Researcher: The target is the sigma subunit of the AP-2 complex from Neurospora crassa: MLSFILIQNRQGKTRLAKWYVPYSDEEKIKLKGEIHRLVAPRDQKYQSNFVEFRNHKVVYRRYAGLFFCACVDTNDNELAYLEAIHFFVEVLDSFFGNVCELDLVFNFYKVYAILDEVFLAGEIEETSKQVVLTRLEHLDKLE

The starting minibinder has 63 residues: RVLDLFYALSPREQRAYMRLFLRFVERGNFFFDYSENEGEEVEEMDEIDRELGAIYRLAKRVL

Co-folded model of the target and the binder:
């Protein structure tokens, strides 16, 4: 089960945060900083995309200058969550057309909707890109 | 740049965007933790953070 998902740029600025555990505001600030310090310096050539973090594991991928990070239970399948992160990025790319940092920030409501289709209540839910994109067709309009 | 996109919306769309923005801030499950009282954002704000803050302050004033 997911504890949280963070997307951060190289400077450690948060561009998406989803908390599945009810952390305090102080804890959220600390976690954002700790995750940045943990993943940003790692050389992907020599290290796995999995790292121990407290009593959990952090799974991450780097895409277009952004770090897509998920904190999962030690009993979770790391490879499944890594694939889910990759799938999430693929859906974003298909939806926005070459997704970038500005797309995530400005269209936050669409990004959160896509995230929730892929991960429901901290579990991997949908793995079909076409199904997700079809469900999201109405999000191009502001309500 | 964020502001350019925001003001390119119609006035109706701008109001809808601002309502969504405030709703997400209230949920507590949102990346935007920029507020008047958070010192970390003030000390290391970038241009995107400043522009989001401008939209937030406008929304609070007009809604």
């Amino acid at each position: 089960m997911l504890s949280f998902i963070l997307i951060q740029n190289r400077q450690g600025k948060t561009r998406l945060a989803k908390w599945y555990v009810p952390y305090s505001d102080e804890e959220k600030i600390k976690l954002k900083g700790e995750i940045h310090r943990l993943v940003a310096p790692r050389d992907q050539k020599y290290q796995s995309n999995f790292v121990e973090f407290r009593n959990h594991k952090v799974v991450y991928r780097r895409y277009a200058g952004l770090f897509f990070c998920a904190c999962v239970d030690t009993n979770d399948n790391e490879l499944a969550y890594l694939e889910a992160i990759h799938f999430f990025v693929e859906v974003l790319d298909s939806f926005f057309g070459n997704v970038c940092e500005l797309d995530l920030v400005f269209n936050f409501y669409k990004v959160y909707a896509i995230l929730d289709e892929v991960f429901l209540a901290g579990e991997i839910e949908e793995t079909s890109k076409q199904v997700v994109l079809t469900r999201l067709e109405h999000l191009d309009k502001l309500e | 740049r964020v502001l350019d996109l925001f003001y390119a919306l119609s006035p109706r769309e701008q109001r809808a965007y601002m309502r969504l923005f405030l709703r997400f801030v209230e949920r507590g499950n949102f990346f935007f933790d920029y507020s008047e009282n958070e010192g970390e954002e003030v000390e290391e704000m970038d241009e995107i953070d400043r522009e989001l803050g401008a939209i937030y302050r406008l929304a609070k004033r007009v809604l």

Where does it sit?

Modeller: Across a helical surface of the target that includes Leu102, Phe106 and Phe108, and along the neighboring strand around Arg15. All the complexes are computed models, so the binding outcomes are predictions rather than measurements.

Researcher: The first mutant has F31G and E40L. Binder loop residue Phe31 lies against target Thr14 and Phe108, while Glu40 has no lasting contact. What happens?

Modeller: Predicted affinity holds level, so the start remains the parent, the design that receives the next replacements. Gly31's backbone hydrogen-bonds to target Lys32, perhaps offsetting the lost ring.

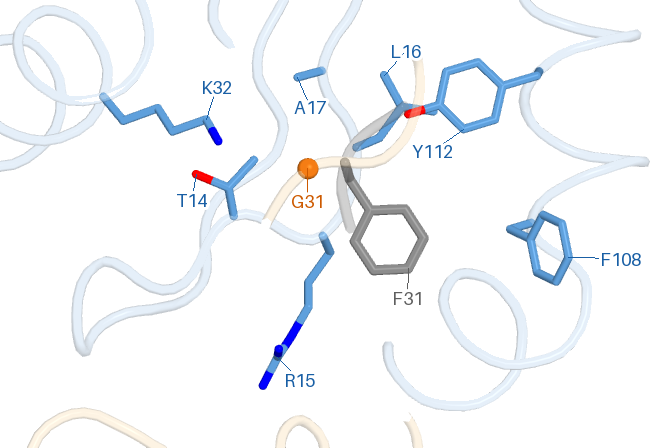
F31G near target Thr14, Lys32 and Phe108, with the old side chain gray, the new residue orange and target residues blue. Dashes in these pictures mark polar contacts in a single prediction; the description keeps to bonds found in a majority of the models.

Researcher: What about A16Q with D33W? In the binder's second helix, Ala16 grazes target Leu142 and Glu143; loop residue Asp33 forms a salt bridge with target Lys32.

Modeller: Predicted affinity barely moves, and the parent stays. Gln16 rests against target Glu143, while Trp33 finds no stable partner, suggesting the bridge is dispensable.

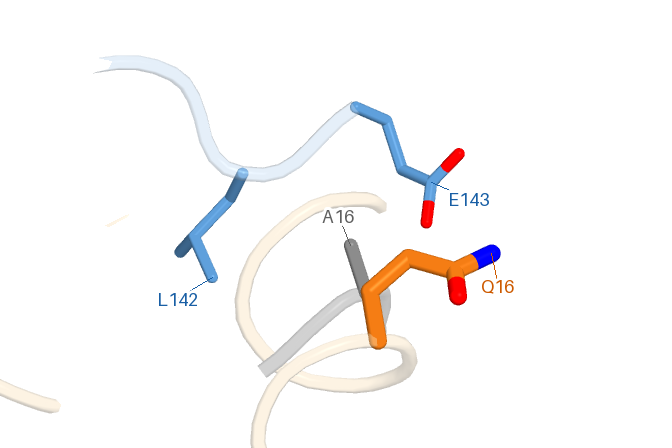
A16Q beside target Leu142 and Glu143.

Researcher: And F30L, where the binder's loop touches target Phe108?

Modeller: Predicted affinity rises, and this becomes the parent. Leu30 keeps that contact, and binder Asn29 gains a hydrogen bond to the backbone of target Ala17. A smaller hydrophobic side chain may let the loop settle against the strand.

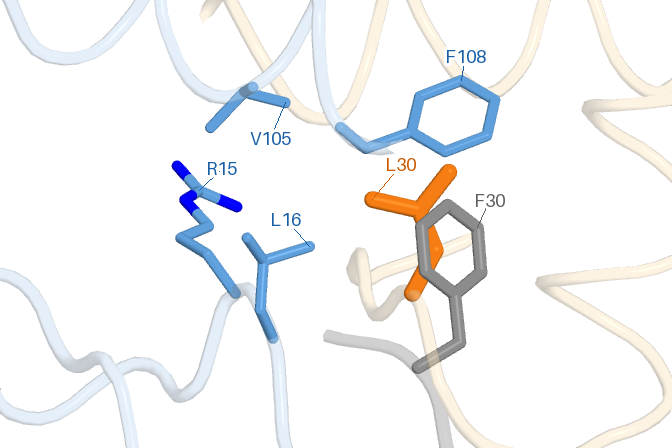
F30L near target Val105 and Phe108, with the old binder laid onto the new pose.

Researcher: L30D then swaps that leucine on target Phe108 for an acid.

Modeller: Predicted affinity falls, so leucine stays. Asp30 forms a salt bridge with target Lys32 and hydrogen bonds with Ala17, Trp19 and Tyr112, but leaves Phe108. Those polar contacts probably cannot repay the lost packing and the cost of stripping water from a charge.

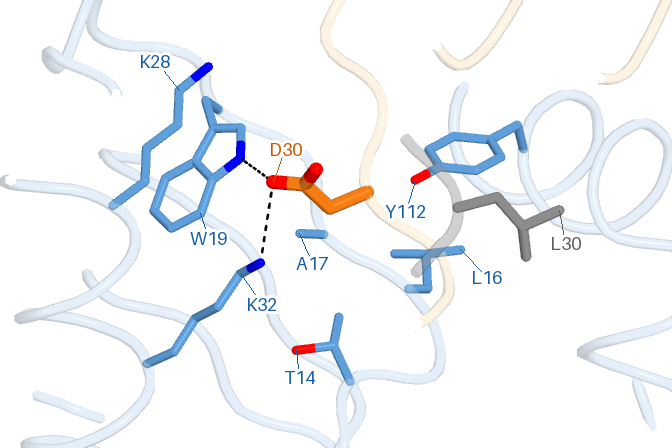
L30D among target Ala17, Trp19, Lys32 and Tyr112.

Researcher: How do F6I and F21L fare? Binder Phe6, in the first helix, brushes target Phe106; Phe21, in the second, presses against target Phe108.

Modeller: There is a slight fall in predicted affinity, and neither is kept. Ile6 meets target Phe106, but Leu21 hardly reaches Phe108, and binder Tyr17 loses its hydrogen bond to Phe106's backbone. The second helix may sit less snugly.

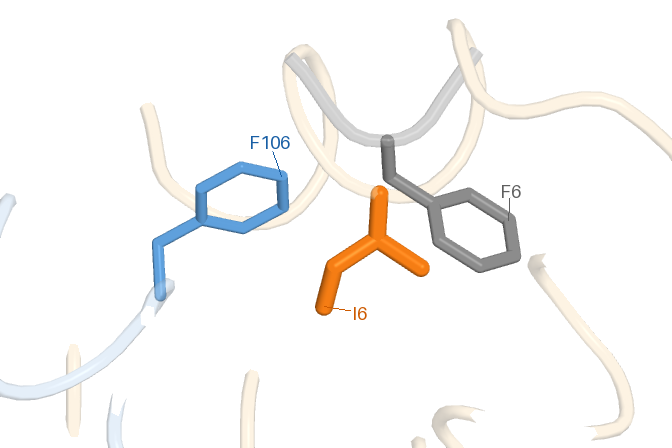
F6I beside target Phe106.

Researcher: Take V2Y with F32E. Binder Val2, in the first helix, contacts target Leu102, and loop residue Phe32 skims target Arg15.

Modeller: Predicted affinity falls, leaving the parent in place. Tyr2 covers target Leu102, Val105 and Phe106, and Glu32 bonds with target Thr14 and Lys32. However, binder Asn29 loses its bond to target Ala17, so the additions may disturb the loop's fit.

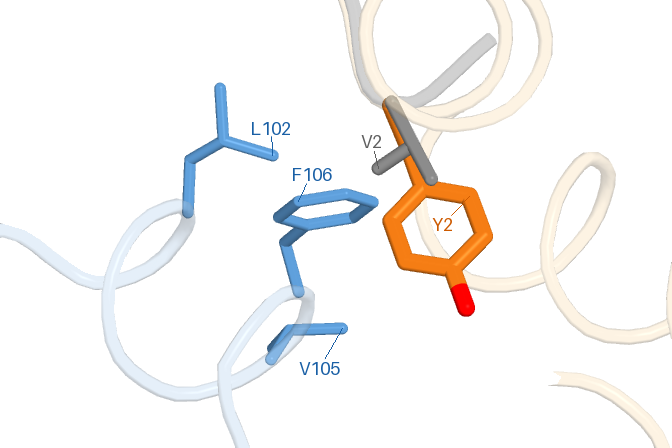
V2Y against target Leu102, Val105 and Phe106.

Researcher: What of L30F and S35F in the binder's loop? Leu30 touches target Phe108, and Ser35 has no regular partner.

Modeller: The pair lowers predicted affinity and is dropped. Phe30 reaches target Phe108 and Tyr112, while Phe35 stays unengaged and binder Leu20 loses Phe108. This agrees with the earlier preference for leucine, though S35F could contribute.

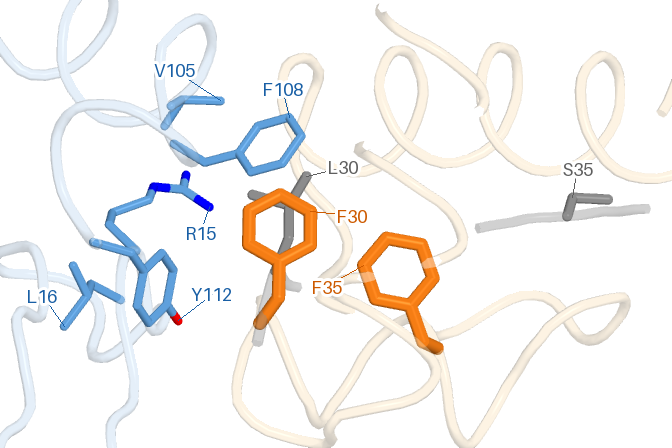
L30F and S35F, with target Phe108 and Tyr112.

Researcher: Next come F24L and D46E. Binder Phe24, in the second helix, nestles against target Phe108, Tyr109 and Tyr112; loop residue Asp46 touches target Lys13 and pairs with Arg15.

Modeller: Predicted affinity falls sharply, and the parent stands. The mutant cannot be placed reliably, so its contacts are unknown. Losing the ring or lengthening the acid could each spoil a close fit.

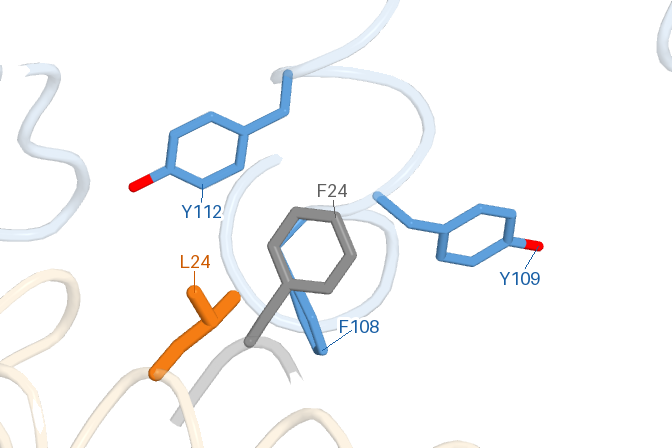
F24L with target Phe108, Tyr109 and Tyr112.

Researcher: And E13Q with F31H? Binder Glu13, in the second helix, touches target Leu142. Phe31 now lies along target Thr14 through Ala17 and Lys32, sharing a backbone hydrogen bond with Arg15.

Modeller: Predicted affinity is about the same, so neither carries forward. Gln13 keeps target Leu142, and His31 trades the strand contacts for a hydrogen bond to target Lys32. Phenylalanine again seems optional here.

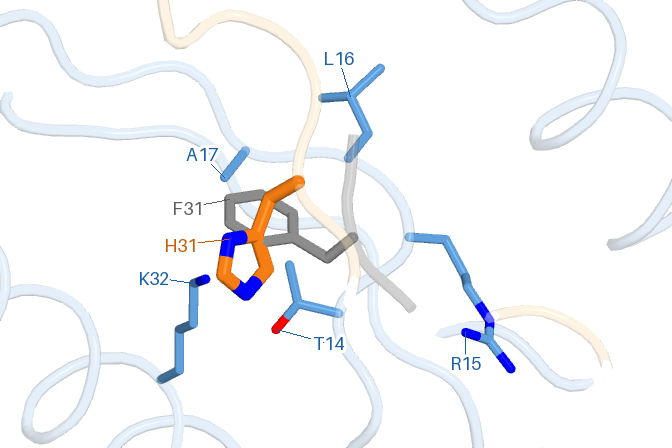
F31H near target Thr14, Arg15 and Lys32.

Researcher: F31V replaces that same strand-facing ring, together with L5R in the binder's first helix, where Leu5 touches target Phe106.

Modeller: Predicted affinity rises, making this the parent. Arg5 contacts target Leu102 and Phe106 and forms a salt bridge with Asp103. Val31 retains target Thr14 and the backbone bond to Arg15. Arginine plausibly supplies both packing and charge pairing, while valine suits an extended backbone, but their shares cannot be separated.

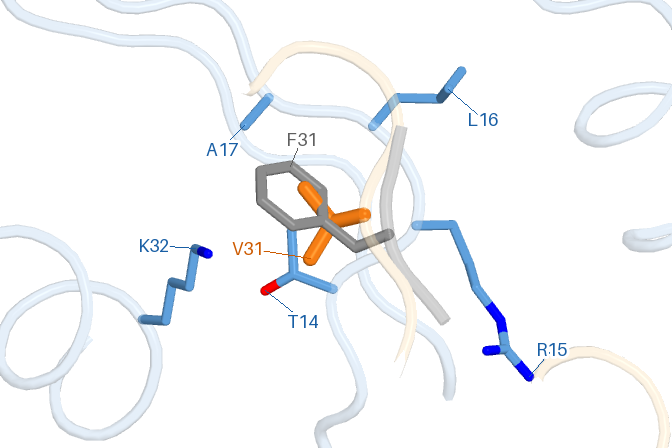
F31V beside target Thr14 and Arg15.

Researcher: What about F21L with N29I? Binder Phe21 meets target Phe108, and loop residue Asn29 hydrogen-bonds to target Ala17 and Tyr112.

Modeller: Predicted affinity probably falls, and the parent is retained. Leu21 still touches target Phe108, and Ile29 holds Tyr112 but loses both bonds to target Ala17. Looser strand pairing or the smaller residue at 21 might be responsible.

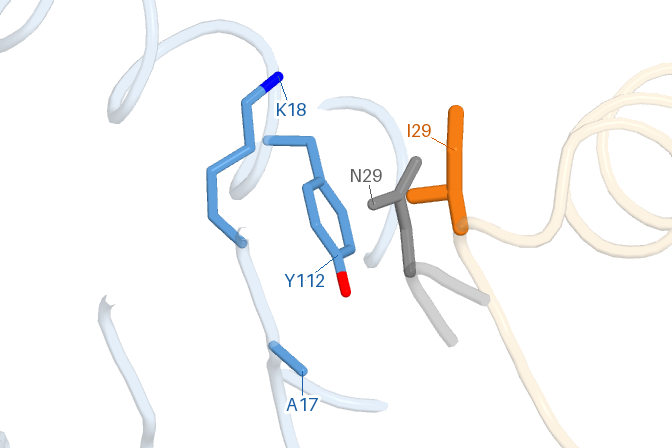
N29I near target Ala17, Lys18 and Tyr112.

Researcher: Consider D46W and D49Y. Binder Asp46 pairs with target Arg15, and Asp49, in the third helix, with target Lys13 and Arg15.

Modeller: A large fall in predicted affinity rules this mutant out. No dependable binding arrangement emerges. Bulky neutral rings likely crowd this basic patch and leave its charges unpaired.

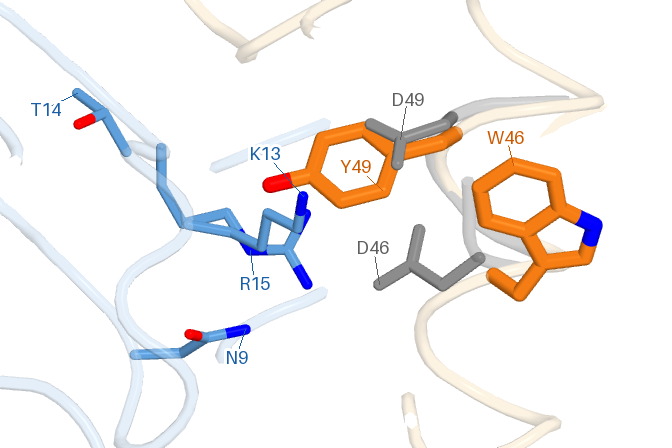
D49Y and D46W with target Lys13 and Arg15.

Researcher: And V2I with E13Q? Binder Val2 sits on target Leu102, and Glu13 on target Leu142.

Modeller: Together they raise predicted affinity, and both enter the parent. Ile2 and Gln13 keep the same partners, so the contacts do not explain the gain.

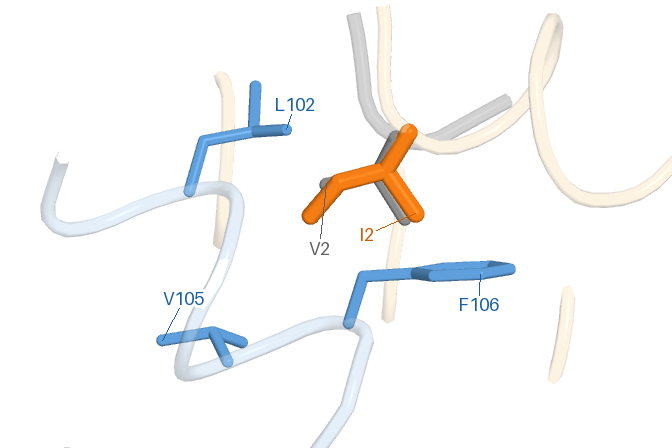
V2I near target Leu102, Val105 and Phe106.

Researcher: How about A16T and D33P? Binder Ala16 now rests on target Leu142, and Asp33 pairs with target Lys13.

Modeller: Predicted affinity is essentially unchanged, as is the parent. Thr16 adds contact with target Glu143 and a hydrogen bond to its backbone, while Pro33 gives up the salt bridge. The effects may be small or cancel.

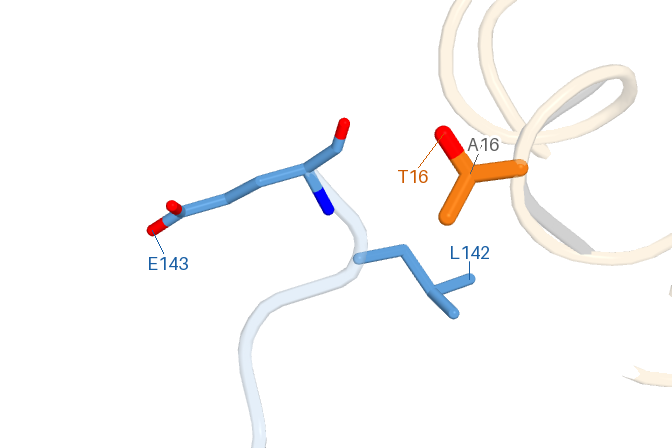
A16T beside target Leu142 and Glu143.

Researcher: Then A16M with N29M, replacing the alanine on target Leu142 and the asparagine bonded to target Ala17 and Tyr112?

Modeller: Predicted affinity stays level, and neither is adopted. Met16 extends to target Glu143. Met29 loses the side-chain bond but keeps both backbone bonds and touches target Lys18, suggesting that backbone pairing matters more here than the amide.

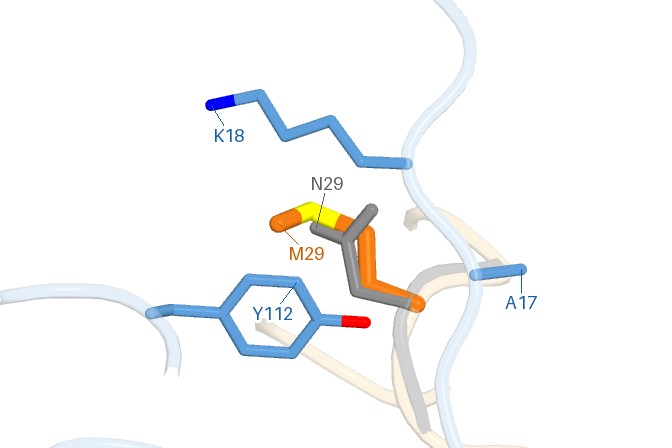
N29M near target Ala17, Lys18 and Tyr112.

Researcher: Suppose A16M, at target Leu142, comes with Y17F. Binder Tyr17, in the second helix, contacts target Phe106, Phe108, Tyr109 and Leu142, and hydrogen-bonds to Phe106's backbone.

Modeller: Predicted affinity falls slightly, so the parent remains. Met16 shifts to target Glu143, and Phe17 loses the hydrogen bond and target Tyr109. Since A16M is tolerated in the previous pair, the missing hydroxyl is the likelier cause.

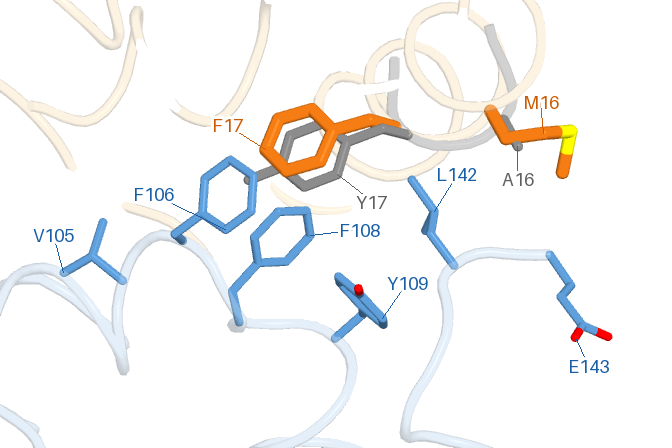
Y17F and A16M with target Phe106, Tyr109, Leu142 and Glu143.

Researcher: Which design ranks highest overall?

Modeller: The one carrying V2I, L5R, E13Q, F30L and F31V, with predicted affinity far above the start: RILDRFYALSPRQQRAYMRLFLRFVERGNLVFDYSENEGEEVEEMDEIDRELGAIYRLAKRVL

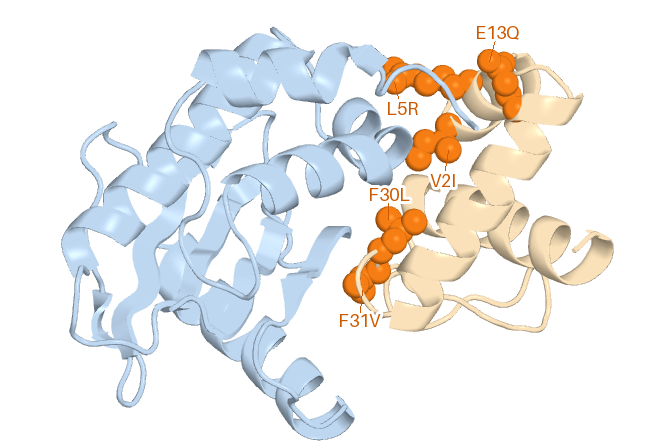
The final complex, with the target pale blue, the binder pale orange and side chains differing from the start as orange spheres.

Researcher: What does this target want from a binder?

Modeller: The predictions favor aromatic binder residues around target Phe108: Tyr17 with its hydroxyl, Phe21 and Phe24. Beside them they favor Leu30, in a loop whose backbone at 29 and 31 pairs with the target's strand. They also favor complementary charges, with binder Asp46 and Asp49 facing target Lys13 and Arg15, and binder Arg5 facing target Asp103, plus an aliphatic residue at 2 on target Leu102. Binder positions 16, 31 and 33 tolerate varied side chains.

They disfavor aspartate or phenylalanine at 30, shrinking the second helix's aromatics, and replacing the two aspartates facing target Arg15 with bulky rings. Only position 30 is changed alone, so the other preferences are inferred from paired replacements.